The target is a PD-(D/E)XK nuclease-like domain-containing protein from Hypocreomycetidae.

Target sequence: MVNFMPCSTAGLIDAYLPSSSVSKKVDFCIYIDPAHDDDNPPAESQSAVLNSRDQLPDGVINHTDYYPLRDRPIALSIETKRTGEGWDGATLQLSVWQAAHWRLLDLLNSDREDEPAPLPGFLPGIIIQGHGWYLVIATTENMKTVCWNKINIGSTDSVIGVYQIICGLQILRRWARDSYWPAFRRIILPMPT

Starting minibinder: MKTLEELIAEKDPKNEKERYYLAYEIIAQFFLLEAMDEGKSIKVDDNITLRKDKDGDITVKES

All structures and binding effects here come from computation, not from experiment.

## Mutant 1

Q: What does E34D do in the binder's second helix?

A: Predicted binding is about the same, so the starting design remains the current lead. Asp34 loses the glutamate's hydrogen bond to target Gln170 but keeps the salt bridge with Arg173, which may be enough.

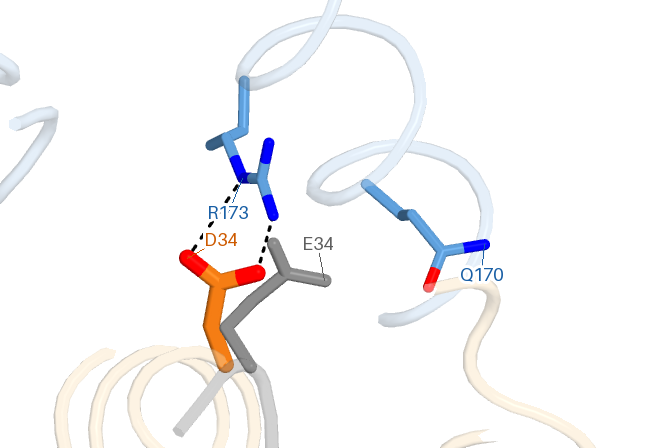
E34D beside target Gln170 and Arg173, with the old side chain gray, the new one orange and target residues blue. Each close-up shows one of several predicted models, with close polar atoms joined by dashes; the text goes by what most predictions agree on, which may be fewer bonds.

## Mutant 2

Q: How do I8E, F30L and D57E fare together?

A: Predicted binding is far weaker, with no reliable pose, and all three are dropped. Binder Ile8 had touched target Ser158, Val159 and Val162, Phe30 had covered Leu169, Gln170 and Arg173, and Asp57 had paired with Arg174. A charge against the valines could be costly, but no mutation is isolated.

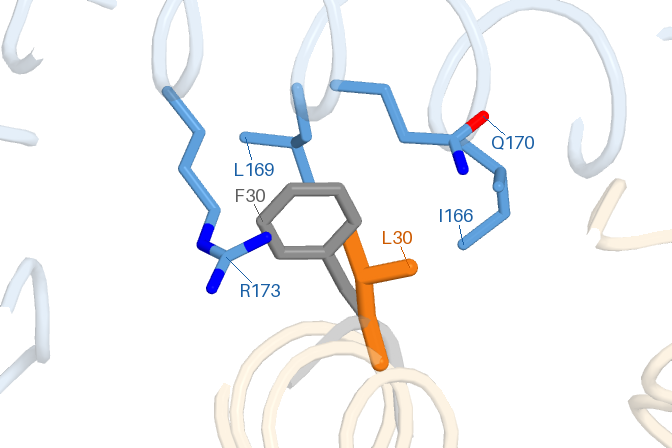
F30L with target Ile166, Leu169, Gln170 and Arg173.

## Mutant 3

Q: What follows from E5R, in the first helix, plus F30A?

A: This mutant is more likely to bind, by the model, and becomes the current lead. Binder Arg5 reaches target Val159, where glutamate had no lasting contact. Ala30 sits against Ile166 and Leu169 and makes a backbone hydrogen bond to Gln170, while binder Phe31 takes up Arg173. Either mutation could be responsible.

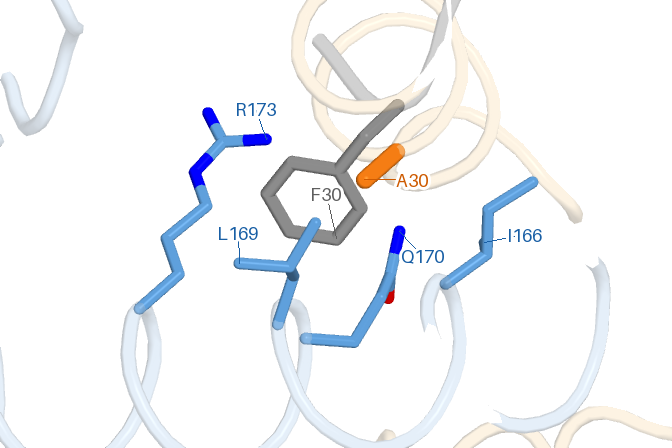
F30A with target Ile166, Leu169, Gln170 and Arg173.

## Mutant 4

Q: What happens with R5F, A30F and E34D?

A: Predicted binding hardly moves, and the current lead stays. Binder Phe5 extends from target Val159 to Val162, Tyr163 and Ile166, Phe30 regains Arg173, and Asp34 keeps the salt bridge. Binder Leu4, however, loses Val162 and Tyr163, so the ring at 5 may simply replace its neighbour's packing.

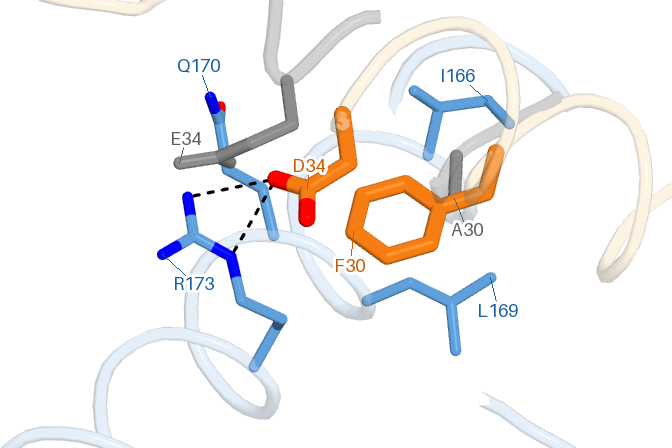
A30F and E34D with target Ile166, Leu169, Gln170 and Arg173.

## Mutant 5

Q: How does the second helix respond to E16D and Y20F?

A: Predicted binding is weaker, so the pair is set aside. Binder Asp16 keeps the hydrogen bonds to target Thr83 and adds Arg82, while Phe20 adds Pro6 to Asp27 and Phe28. These contacts do not explain the decline, though binder Ile8 does trade Ser158 and Val159 for Val162.

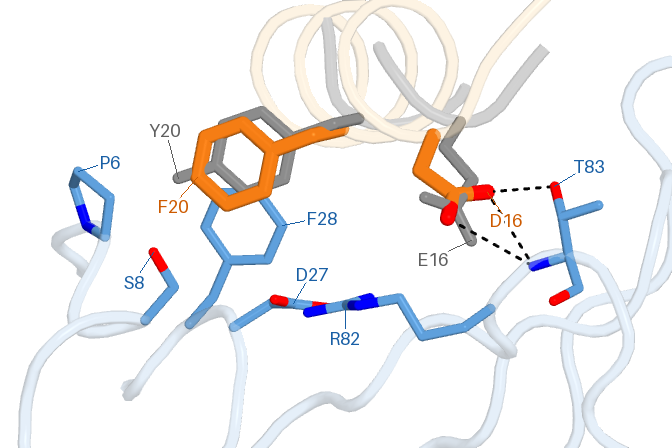
Y20F and E16D with target Pro6, Asp27, Phe28, Arg82 and Thr83.

## Mutant 6

Q: What comes of Y20W with A23Q?

A: The mutant is less likely to bind, by the model, and is discarded without a dependable pose. Binder Tyr20 had rested on target Asp27 and Phe28, and Ala23 on Phe28 and Trp133. Both replacements are larger, so crowding around Phe28 is plausible.

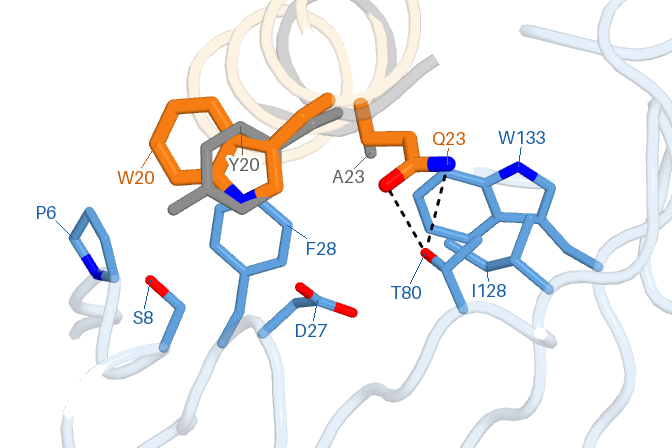
A23Q and Y20W with target Asp27, Phe28 and Trp133.

## Mutant 7

Q: What is the effect of combining K14D, Y20F and A28S?

A: Predicted binding is stronger, making this the current lead. In the binder's loop, Asp14 hydrogen-bonds to the backbone and side chain of target Thr83, which lysine only grazed. Phe20 again adds Pro6, and Ser28 keeps alanine's contact with target Phe4. The new hydrogen bonds may help, though all three mutations arrived together.

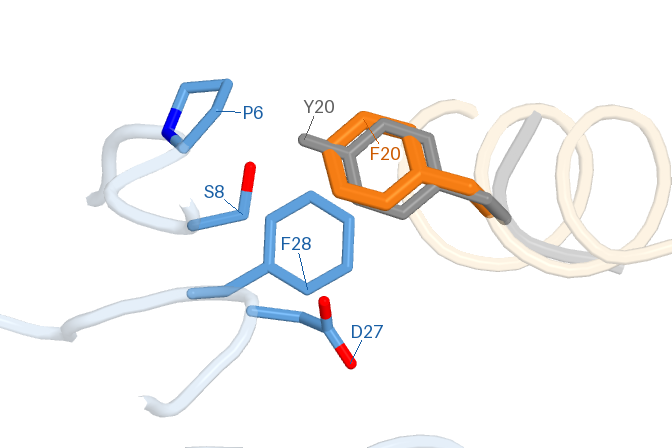
Y20F with target Pro6, Ser8, Asp27 and Phe28.

## Mutant 8

Q: What about L33T in the second helix, with I58L and V60H in the third strand?

A: Predicted binding is much weaker, and none is kept. Binder Thr33 hydrogen-bonds to target Gln170, which leucine only brushed, but Leu58 leaves Gln170 for Cys167. His60 retains only Ile160, whereas valine also met Tyr163, Gln164 and Cys167. Lost strand packing probably outweighs the polar gain.

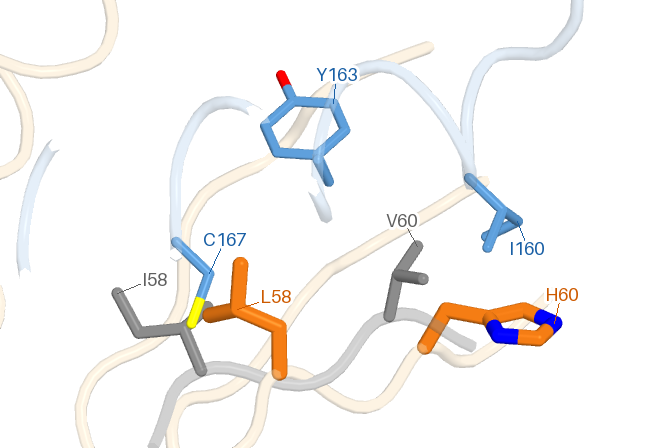
V60H and I58L with target Ile160, Tyr163 and Cys167, the old binder overlaid on the new pose.

## Mutant 9

Q: What does E16D do alone?

A: Predicted binding is essentially unchanged, and the current lead stands. Binder Glu16 has no persistent contact in this background, while Asp16 forms a salt bridge with target Arg82. Such a pair may gain little if both charges were already well solvated.

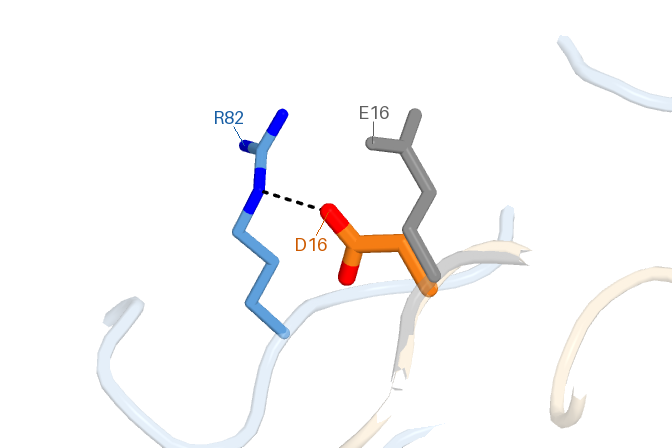
E16D with target Arg82.

## Mutant 10

Q: Where do R19K, A30E and L50G take the design?

A: By the model, it is far less likely to bind and has no trustworthy pose, so the mutations are dropped. Binder Arg19 had hydrogen-bonded to target Thr80 and lain along Lys81 and Arg82. Glu30 puts a charge where alanine met Ile166 and Leu169, and Gly50 removes the side chain that touched Tyr163. Any of these could hurt.

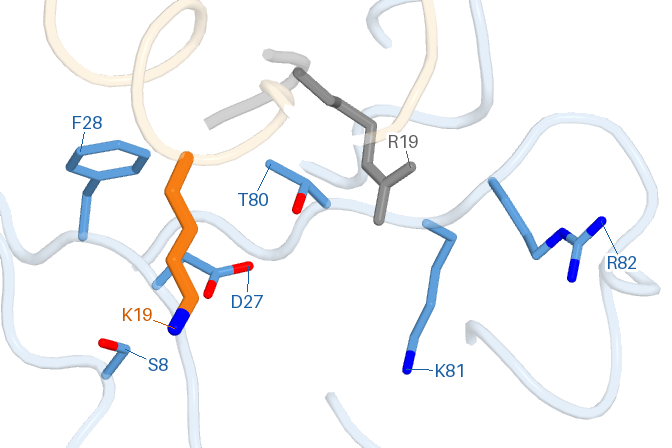
R19K with target Thr80, Lys81 and Arg82, the mutant overlaid on the earlier design's pose.

## Mutant 11

Q: How do I26V, A30F and V44L work out?

A: Predicted binding is much stronger, and this becomes the current lead. Binder Val26 keeps target Trp133 but releases Val162, while Leu44, on the first strand, moves from Tyr163 to Val159 and Val162. Phe30 spans Ile166, Leu169, Gln170 and Arg173, and binder Glu34 and Gly56 regain hydrogen bonds to Gln170. Restoring Phe30 brought no net gain in mutant 4, so the combination may matter.

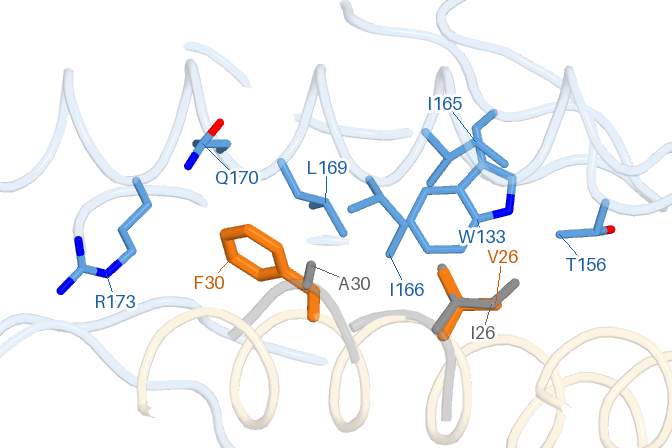
A30F and I26V with target Trp133, Ile166, Leu169, Gln170 and Arg173.

## Mutant 12

Q: What does R19M change near the start of the second helix?

A: It strengthens predicted binding and joins the current lead. Binder Met19 gives up the hydrogen bond to target Thr80, keeps Lys81 and Arg82, and adds Ile128 and Gly130. A flexible, uncharged chain plausibly suits this spot between a nonpolar patch and two positive residues. Binder Pro13 also gains a backbone hydrogen bond with Thr83, as Asp14 loses one.

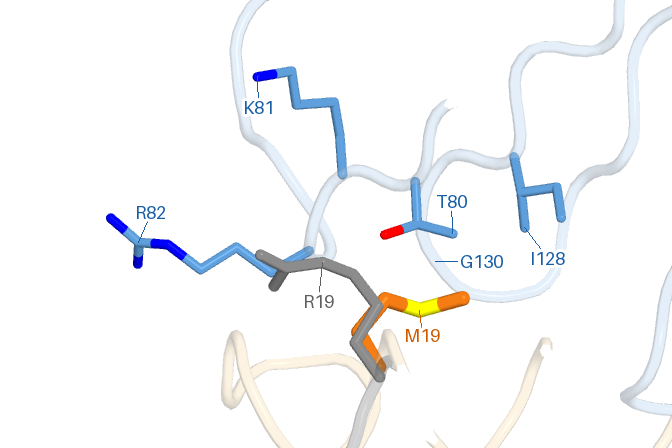
R19M with target Thr80, Lys81, Arg82, Ile128 and Gly130.

## Mutant 13

Q: What results from M19P, F20K and Q29R?

A: Far weaker predicted binding rules the set out. Binder Pro19 loses target Ile128 and Gly130 and may strain the helix. Lys20 gains a hydrogen bond to target Ser8 and a salt bridge with Asp27 but leaves Pro6. Position 29 has no stable contact either way. The polar gains apparently fail to cover the losses.

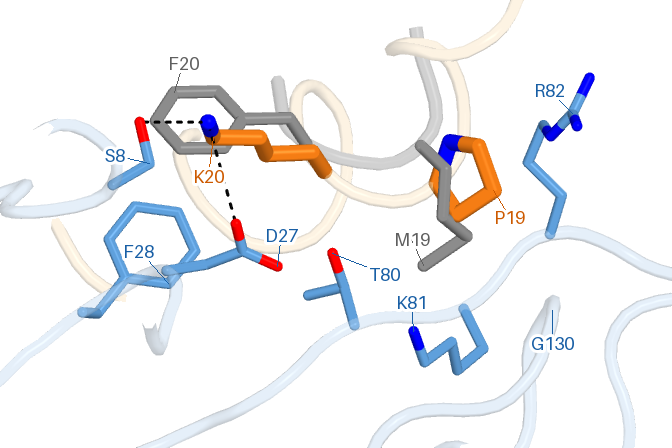
F20K and M19P with target Ser8, Asp27, Phe28, Lys81, Arg82 and Gly130.

## Mutant 14

Q: What is the effect of A23I by itself?

A: Binding becomes far less likely, by the model, and no credible pose emerges, so alanine stays. Binder Ala23 lies against target Phe28. Isoleucine is also nonpolar, which suggests that its branched bulk is the trouble.

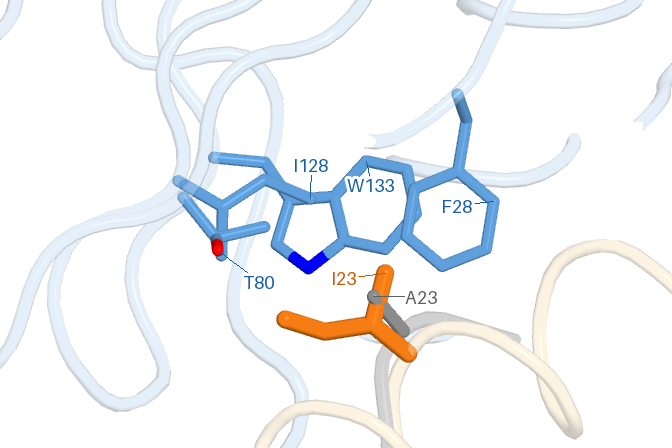
A23I with target Phe28, Thr80, Ile128 and Trp133.

## Mutant 15

Q: How does the binder take A23L, F31H and L44V?

A: Predicted binding is much weaker, and the current lead holds. Binder Leu23 adds target Trp133 to Phe28, but the pose shifts. His31 only skims target Asn3, whereas phenylalanine covered Val2, Asn3, Phe4 and Ile30. Val44 returns from Val159 and Val162 to Tyr163. Crowding at 23 and lost packing at 31 are both plausible causes.

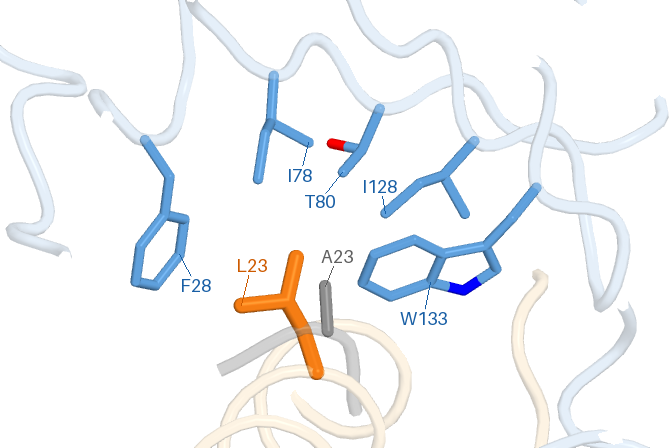
A23L with target Phe28, Ile78, Thr80, Ile128 and Trp133.

## Mutant 16

Q: What do L4M and D14I bring?

A: They leave predicted binding far weaker and are not retained. Binder Met4 loses leucine's hold on target Val162, and Ile14 exchanges the Thr83 hydrogen bond for contact with Gly130 and His131. Binder Arg5 and Ile8 lose contacts too, suggesting a loosened first helix.

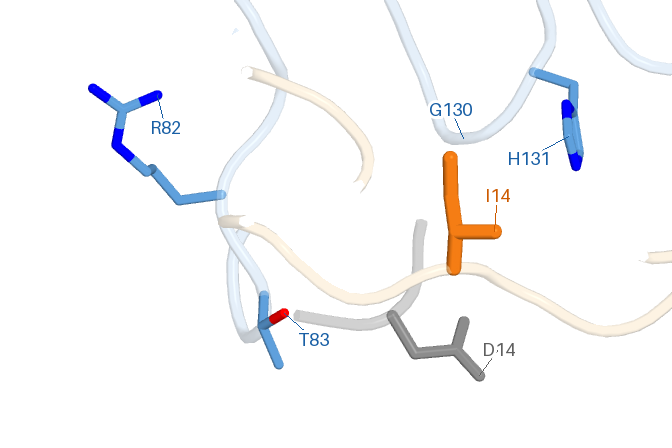
D14I with target Arg82, Thr83, Gly130 and His131.

## Mutant 17

Q: What happens with three histidines, R5H, F31H and I58H?

A: The model finds binding much less likely, so the current lead remains. Binder His5 keeps target Val159 but loses Ser158. His31 swaps broad packing for a hydrogen bond to the Val2 backbone. His58 meets Cys167, giving up packing on Ile166 and Gln170 and backbone hydrogen bonds to Tyr163 and Gln170. Polar rings seem poor substitutes at the last two sites.

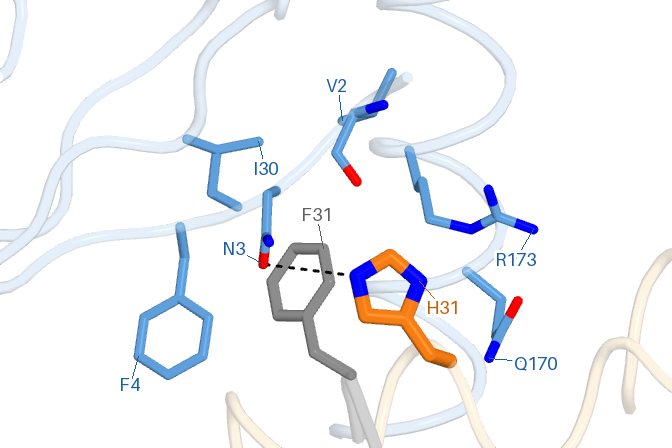
F31H with target Val2, Asn3, Phe4 and Ile30.

## Mutant 18

Q: How do M19W, I27W and F31H fare?

A: Predicted binding is far weaker, with no convincing pose, and the set is dropped. Binder Met19 had fitted between target Arg82 and Ile128, and Ile27 against Phe4, Phe28 and Trp133. Tryptophan may overfill either site, while His31 again removes the phenylalanine over target Val2 and Phe4.

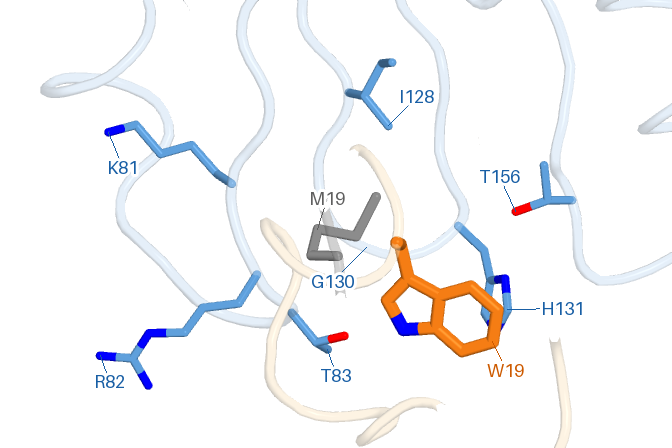
M19W with target Lys81, Arg82, Ile128 and Gly130, the mutant overlaid on the earlier design's pose.

## What the predictions favor

The best design is mutant 12, predicted to bind far more strongly than the start. It carries E5R, K14D, R19M, Y20F, I26V, A28S and V44L.

Final sequence: MKTLRELIAEKDPDNEKEMFYLAYEVISQFFLLEAMDEGKSIKLDDNITLRKDKDGDITVKES

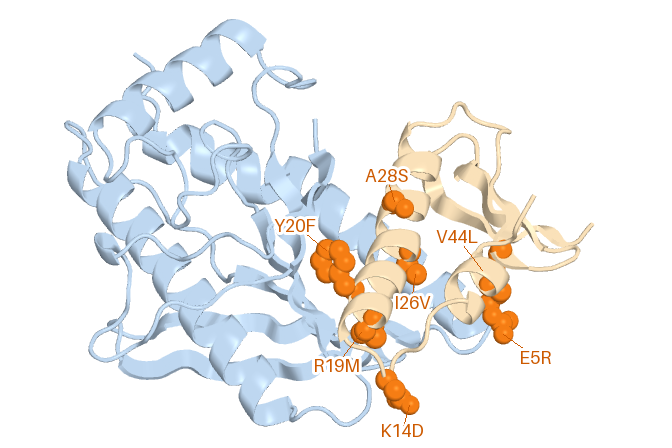
The final complex, with the target pale blue, the binder pale orange and side chains that differ from the start as orange spheres.

The predictions favor a closely fitted, mostly nonpolar second helix. Binder Phe20, Tyr24, Ile27 and Phe31 cover the target surface around Phe4, Pro6 and Phe28, and Val26 meets Trp133. The clearest lessons, from single mutations, are a flexible, uncharged methionine at 19 and a small residue at 23.

Grouped mutations suggest the rest. The target helix from Val159 to Arg174 suits nonpolar side chains at binder positions 4, 8, 30, 44, 50, 58 and 60, with Arg5 alongside. Binder Asp14 supplies a hydrogen bond to target Thr83, and acids at 34 and 57 pair with Arg173 and Arg174.

The predictions argue against bulk at binder position 23 and, less directly, against proline or tryptophan at 19, tryptophan at 27, acids at 8 or 30, and histidine at 31, 58 or 60. An added salt bridge or hydrogen bond does not appear to repay lost packing.